# A Study Guide to a Helical Minibinder on a Phosphoesterase

The target is a phosphoesterase from the Terrabacteria group; the sequence may be one domain of it.

Target sequence: MTNSQTFLVVSDIHGALSGAQAMEEAFSYHHADKILCLGDVLYHGPRNNLPSDYAPKEVITIMNTFKDKIIAVRGNCDAEVDQMVLNFPITADYNILFHGTHQIFMSHGHVYGPNNLPTLSAGDSFLSGHTHIPTAYEKDGILLLNPGSISLPKENHPRTYAIINEDGFTIYTLDHKQYMHTDWL

Starting binder, the first template: MSKEFFKRLGVPYPGEEYAEDMMLDLYQAFLIFRYENGLDADEALEKFKNSEEVKKIVDKFKKKYQ

The two are predicted to dock like this:
């Protein structure tokens, strides 16, 4: 039996109550240890339709119950004022973390992206959101990972989240069925 | 701590009992204001703090902490 951690990966909640609730449910369902939050938590943005369940007060409350579990990066919709209402750091432009020996560069995806990667070594992972499109594939020795949006999917994808564990990166639909998967390199 | 948020809006701190509820009401109203006006966060916050909506929320809570 291994002692490795399980990371829940969510992105692009955009103030939707059902998205935050789905994060909470997935955390429990997978017995996750940490949440990697790729940004765009509270503000919907001027170009998206408001979610029918837009409820930033309730989203703040849910997110803050996980203050000790969340590792976040700033999305393009997130602002300095959001830090005043969220009880975990949300202003980092990127984070670099590890699952075992596997290096993960996490960024929202509005500065770095699949076509503008930071400097990475073969075998590393680039984890991003922003596009609201789930991805899990290798290109040129780098894993390109995106959990999709738990709230506002695009390109006819369902609402999704992802799990990082020993087996790699697995994207799930909100009913906890596997949607996409890649092993570590 | 929520005191920084109230200072940023130029609103008197309502005391520990009501601070979270008032902060959440103000913040949600701010997001709606930002969306409706198509403004970036800093510009939106500057205009929001002088808005009628801030005054309405402040007046709502004044009866509770006086």

No binding was measured here: the structures and the effects of every swap alike are the output of a structure prediction model.

## The later turns of helix 2

Problem: Arg34 lies in the later part of the binder's helix 2. The first design makes one swap, Arg34Ile, replacing a long, positively charged side chain with a shorter, greasy one. What happens to predicted binding?

Solution: The swap is predicted to be severely damaging, so the template keeps Arg34. In the template, Arg34 lies against the target's Tyr43. With Ile34, the model no longer places the binder confidently on the target, so there are no new contacts to read. A likely reason is that isoleucine lacks the length and charge that let arginine cover a tyrosine ring while staying at ease near water.

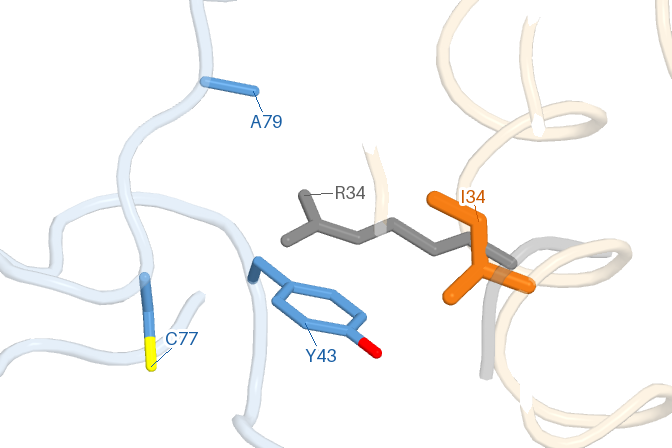
Close-up of Arg34Ile with the target's Tyr43, Cys77 and Ala79; the old side chain is gray, the new one orange and the target's residues blue. Here and below, any dashes link polar atoms that lie close in one sampled model; only those that persist from model to model count as bonds in the text.

Problem: Next door on helix 2 is Tyr35. The swap Tyr35Gly removes the whole side chain, and glycine usually loosens a helix. Does the design gain or lose?

Solution: Predicted affinity rises clearly, and Gly35 is carried forward. Tyr35 had rested on the target's Pro46 and Leu50, whereas Gly35 only grazes Tyr43 and His44. The contacts don't explain a gain that comes with less contact. Perhaps the large tyrosine ring was a poor fit for this loop.

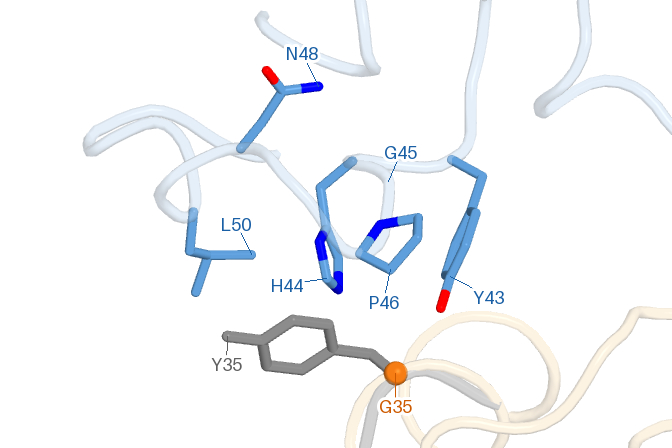
Close-up of Tyr35Gly with the target's Tyr43, His44, Gly45, Pro46, Asn48 and Leu50.

Problem: Two swaps come together: Phe5Leu on helix 1 and Leu31Ile on helix 2. One trades an aromatic ring for a smaller greasy side chain; the other only changes where the side chain branches. Is the pair an improvement?

Solution: The pair is predicted to be advantageous, by a plain margin, and both swaps join the template. Phe5 had touched the target's Val81, Met84 and Val85; Leu5 keeps only Met84. At position 31, contact with Leu42 gives way to contact with Tyr54, while Tyr43 and Pro56 stay covered. The binder's Tyr27 also gains contact with Pro56. Both new residues remain nonpolar, which suits these surfaces, but the pair can't show which swap helps.

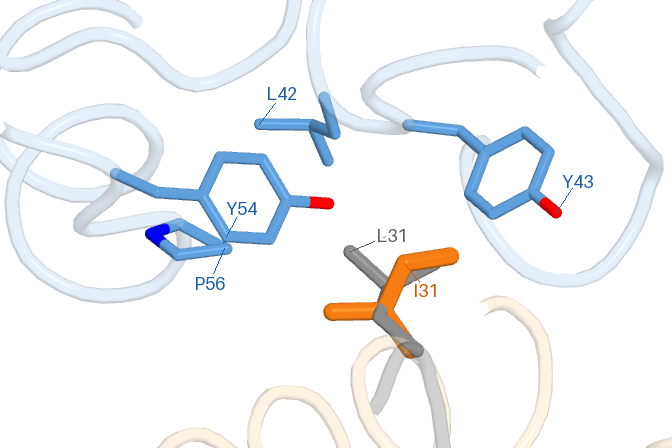
Close-up of Leu31Ile with the target's Leu42, Tyr43, Tyr54 and Pro56.

## The middle of helix 2

Problem: Tyr27 sits midway along helix 2, and Ala41 is on helix 3. A design combines Tyr27Thr, which gives up an aromatic ring, with Ala41Ile, which adds bulk. Can the interface absorb both?

Solution: No; the modelled interface deteriorates drastically, and the template is unchanged. Tyr27 had touched the target's Leu42, Pro56, Ile60, Val81 and Val85, with a hydrogen bond to Asp82. Ala41 was only lightly in contact with Ala79. With both swaps, the model finds no binding arrangement it trusts. Threonine is probably too small to replace so broad a set of contacts, though the isoleucine may share the blame.

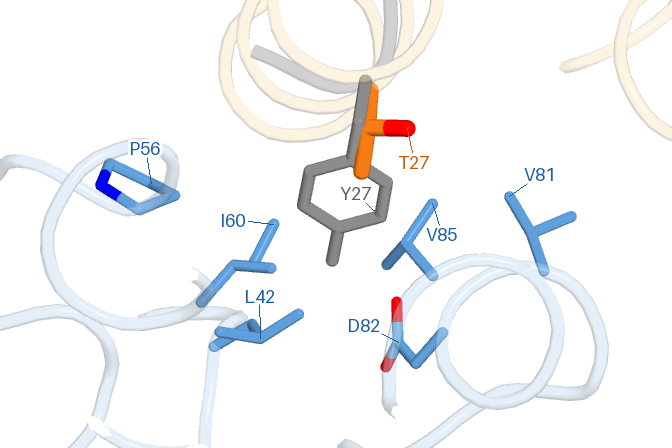
Close-up of Tyr27Thr with the target's Leu42, Pro56, Ile60, Val81, Asp82 and Val85.

Problem: Suppose Tyr27 becomes isoleucine instead, and Leu24, one turn earlier on helix 2, does too. How does the double swap Leu24Ile and Tyr27Ile fare?

Solution: This design is predicted to bind far worse, and neither swap is kept. In the template, Leu24 covers the target's Lys57 and Ile60, beside the broad patch held by Tyr27. Once both are changed, the predicted placement loses its confidence. Isoleucine is greasy but has neither an aromatic ring nor a hydroxyl, which may matter at position 27. The pair alone can't divide the loss between the two positions.

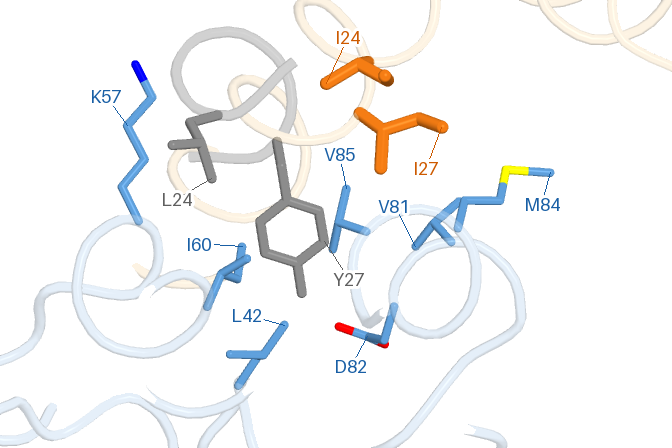
Close-up of Tyr27Ile and Leu24Ile with the target's Leu42, Lys57, Ile60, Val81, Asp82, Met84 and Val85.

Problem: Now Leu24 changes alone, to a larger aromatic residue that can also form hydrogen bonds. Does Leu24Tyr strengthen the design?

Solution: Predicted affinity falls steeply, and Leu24 stays. On paper the contacts look richer: Tyr24 still covers the target's Lys57 and Ile60 and adds a hydrogen bond to Asn64. The listed contacts therefore don't account for the loss. One possibility is that the extra bulk costs more than the new bond returns.

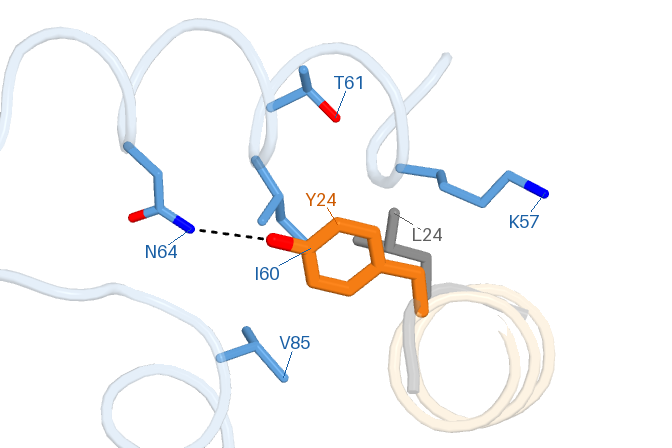
Close-up of Leu24Tyr with the target's Lys57, Ile60, Thr61, Asn64 and Val85.

## From helix 2 to helix 3

Problem: Three swaps arrive at once: Ser2Asp in the loop at the start of the binder, Arg34Val on helix 2 and Lys49Ser on helix 3. What is the combined effect?

Solution: The trio is predicted to be highly damaging, and the template stands. Position 2 brushes the target's Met84 before and after, and position 49 has no lasting contact either way. Val34 still touches Tyr43 but loses Arg34's hydrogen bond to the backbone of Cys77. Elsewhere, the binder's Asp42 gains a salt bridge with Arg74, contact with Ala79 and a hydrogen bond to the backbone of Glu80, while Tyr27 loses Val81 and Ile31 loses Tyr54. The gains evidently don't compensate. Losing arginine's charge and reach is a plausible cause, but the trio doesn't isolate it.

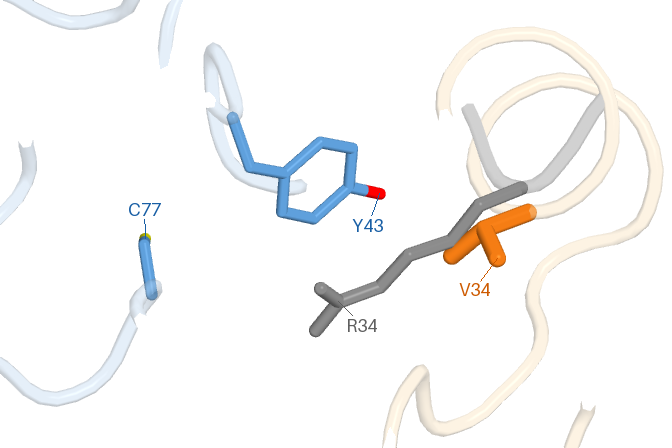
Close-up of Arg34Val with the target's Tyr43 and Cys77.

Problem: Tyr27Ile returns, this time without a partner. What does the single swap do?

Solution: It is predicted to bind worse, though the drop is less severe than with Leu24Ile alongside, so Tyr27 remains. Ile27 keeps the target's Ile60, Val81 and Val85 but loses Leu42, Pro56 and the hydrogen bond to Asp82. The binder's Ile31 picks up Leu42, which doesn't rescue the design. The likely lesson is that greasiness alone can't replace a side chain that is both broad and able to hydrogen bond. The comparison also suggests that Leu24Ile added harm of its own.

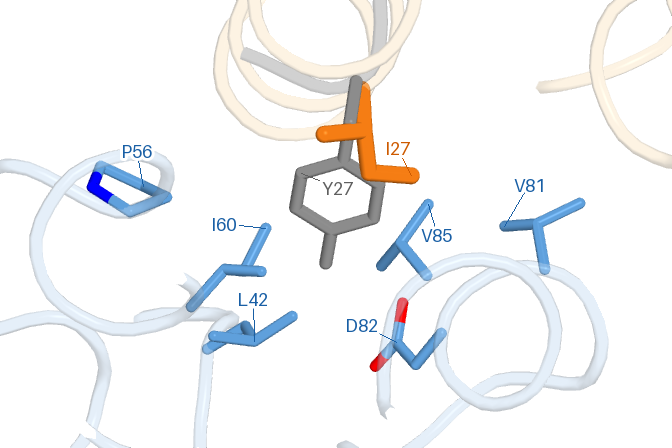
Close-up of Tyr27Ile with the target's Leu42, Pro56, Ile60, Val81, Asp82 and Val85.

Problem: Phe30 on helix 2 and Leu45 on helix 3 change together, as Phe30Gln and Leu45Tyr. One position loses its aromatic ring and the other gains one. Is this an even trade?

Solution: It isn't: the modelled interface plainly deteriorates, and both swaps are dropped. Phe30 and Leu45 each rest on the target's Val81. Tyr45 keeps that contact, but Gln30 hardly reaches it. Ile31 also exchanges Tyr54 for Leu42. Polar glutamine is probably a poor match for greasy valine, although the effect of Tyr45 can't be separated out.

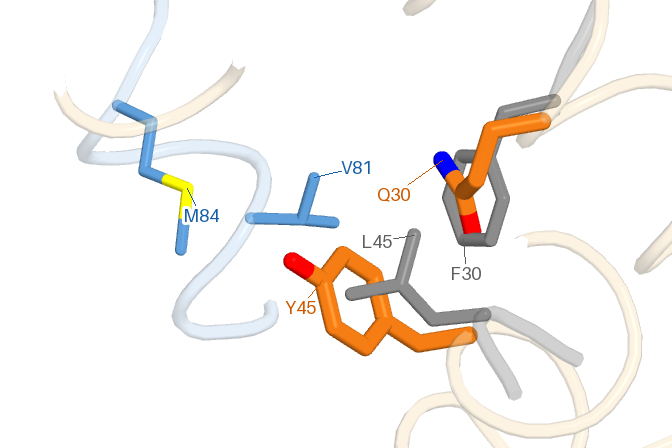
Close-up of Leu45Tyr and Phe30Gln with the target's Val81 and Met84.

Problem: Three helix 2 positions change together: Gln28Lys, Phe30Tyr and Gly35His. The swaps bring in a positive charge, a hydroxyl and a ring that can hydrogen bond. Does the trio help?

Solution: Taken together, these swaps are predicted to be advantageous, by a plain margin, and all three enter the template. His35 makes the most new contact: it touches the target's Tyr43, Pro46 and Leu50, and hydrogen bonds to Tyr43 and to the backbone of Asn48. Tyr30 stays on Val81. Lys28 still covers Pro56 and Lys57 but gives up glutamine's hydrogen bond to the backbone of Lys57. Other losses are Ile31's contact with Pro56, Arg34's bond to the Cys77 backbone and Leu45's contact with Val81. Histidine's polar ring may suit this loop, but no design tests it alone.

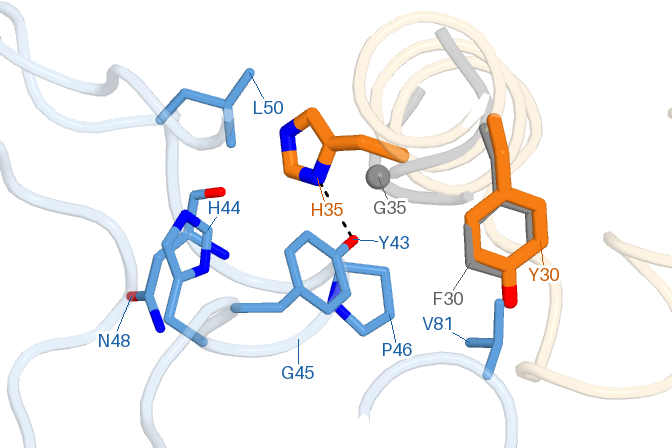
Close-up of Gly35His and Phe30Tyr with the target's Tyr43, His44, Gly45, Pro46, Asn48, Leu50 and Val81.

## Helix 1 and the surfaces beside it

Problem: Glu4 is near the start of helix 1. Glu4Arg reverses its charge. How much does that matter?

Solution: Hardly at all: the swap is predicted to be tolerated, with affinity about level. As it brings no gain, the template keeps Glu4. Either side chain lies against the target's Met84, and Leu45 regains Val81. Methionine is uncharged, which may be why the sign of the charge matters little.

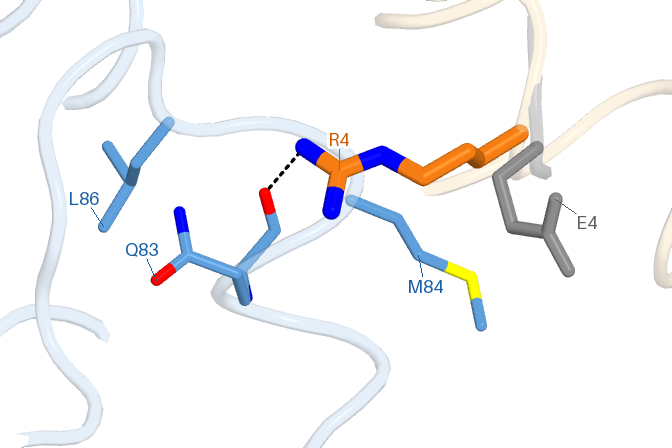
Close-up of Glu4Arg with the target's Gln83, Met84 and Leu86.

Problem: Tyr30, which came in with the helix 2 trio, is swapped for a negatively charged residue. What does Tyr30Glu do?

Solution: The swap is predicted to be severely damaging, and Tyr30 is retained. Tyr30 covers the target's Val81; with Glu30, no trustworthy placement remains. A charged side chain is likely to be costly against a greasy valine, and the aromatic surface is gone too.

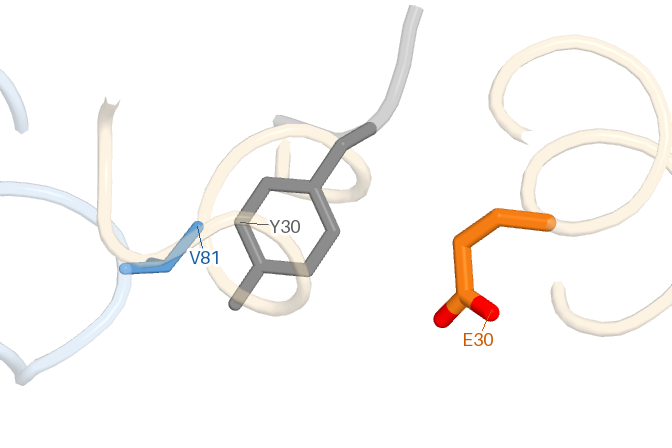
Close-up of Tyr30Glu, with the variant laid onto the earlier design's pose, and the target's Val81.

Problem: Leu24Met, Arg34His and Leu45Arg are combined, touching helices 2 and 3. Do these substitutes serve?

Solution: Predicted affinity falls sharply, and none of the three is adopted. Leu24 had covered the target's Lys57 and Ile60, Arg34 had covered Tyr43, and Leu45 was only skimming Val81. The model loses its confident placement, so the blame can't be divided. Leu45Arg does put a charge near a greasy residue, which may contribute.

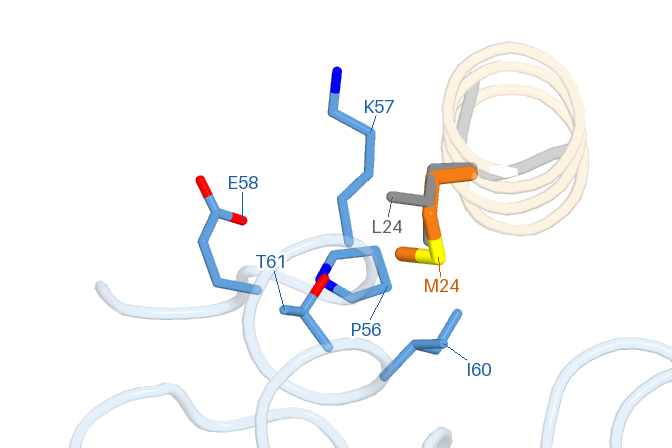
Close-up of Leu24Met, with the variant laid onto the earlier design's pose, and the target's Pro56, Lys57, Glu58, Ile60 and Thr61.

Problem: Leu5 on helix 1 becomes the largest aromatic residue. Does Leu5Trp profit from its extra surface?

Solution: The design is predicted to bind worse, by a plain margin, and Leu5 stays. Trp5 keeps the target's Met84 and even adds Val81, so the contacts don't explain the loss. Tryptophan's size may simply be hard to accommodate here.

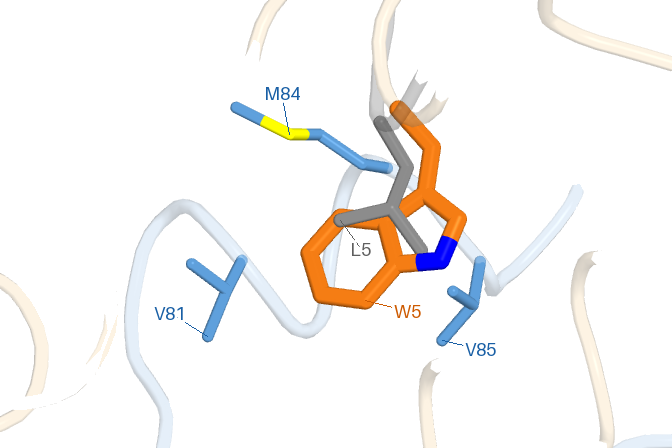
Close-up of Leu5Trp with the target's Val81, Met84 and Val85.

Problem: Arg8Ile on helix 1 is paired with Met23Trp on helix 2. Is more greasy surface useful here?

Solution: The pair is predicted to be profoundly damaging, and the template keeps Arg8 and Met23. Yet Ile8 still touches the target's Met84, and Trp23 keeps Val85 while adding Ile60. Tyr27 gains contact with Asp82, and Leu45 with Val81. Nothing in these contacts explains the loss, and the two swaps can't be told apart.

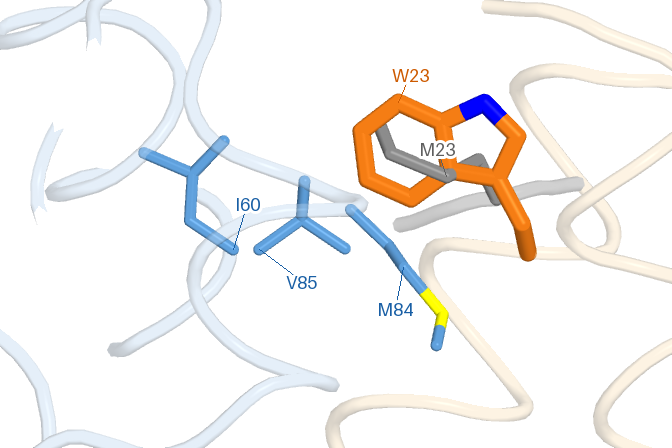
Close-up of Met23Trp with the target's Ile60, Met84 and Val85.

## The whole interface

The last template is the overall best, and is predicted to bind far better than the starting binder. It differs by Phe5Leu, Gln28Lys, Phe30Tyr, Leu31Ile and Tyr35His.

Final binder: MSKELFKRLGVPYPGEEYAEDMMLDLYKAYIIFRHENGLDADEALEKFKNSEEVKKIVDKFKKKYQ

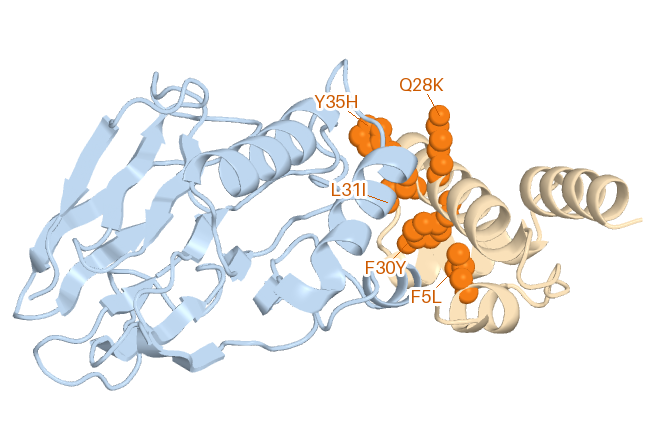
The whole final complex, with the target pale blue, the binder pale orange and the side chains that differ from the start shown as orange spheres.

What does this target want from a binder? The predictions favor a helix 2 that carries most of the interface. Position 27 calls for tyrosine, broad enough for the greasy patch and able to hydrogen bond with Asp82; isoleucine alone is worse. Position 24 favors leucine over Lys57 and Ile60: tyrosine fails alone, while isoleucine and methionine fail in company. Position 30 suits an aromatic residue against Val81, and glutamate should be avoided.

Arginine is favored at position 34, beside Tyr43. Isoleucine fails there alone, and valine and histidine fail within combinations. At position 35, glycine improves on tyrosine, and histidine arrives with a further gain that it shares with Lys28 and Tyr30. Ile31 likewise shares its credit with Leu5.

Helix 1 needs a modest greasy residue at position 5, where tryptophan is worse, while position 4 accepts either charge. Asp25, in a modelled salt bridge with Lys57, is never varied, so its importance remains open. Above all, the predictions caution against counting contacts: several swaps that add them are still expected to weaken binding.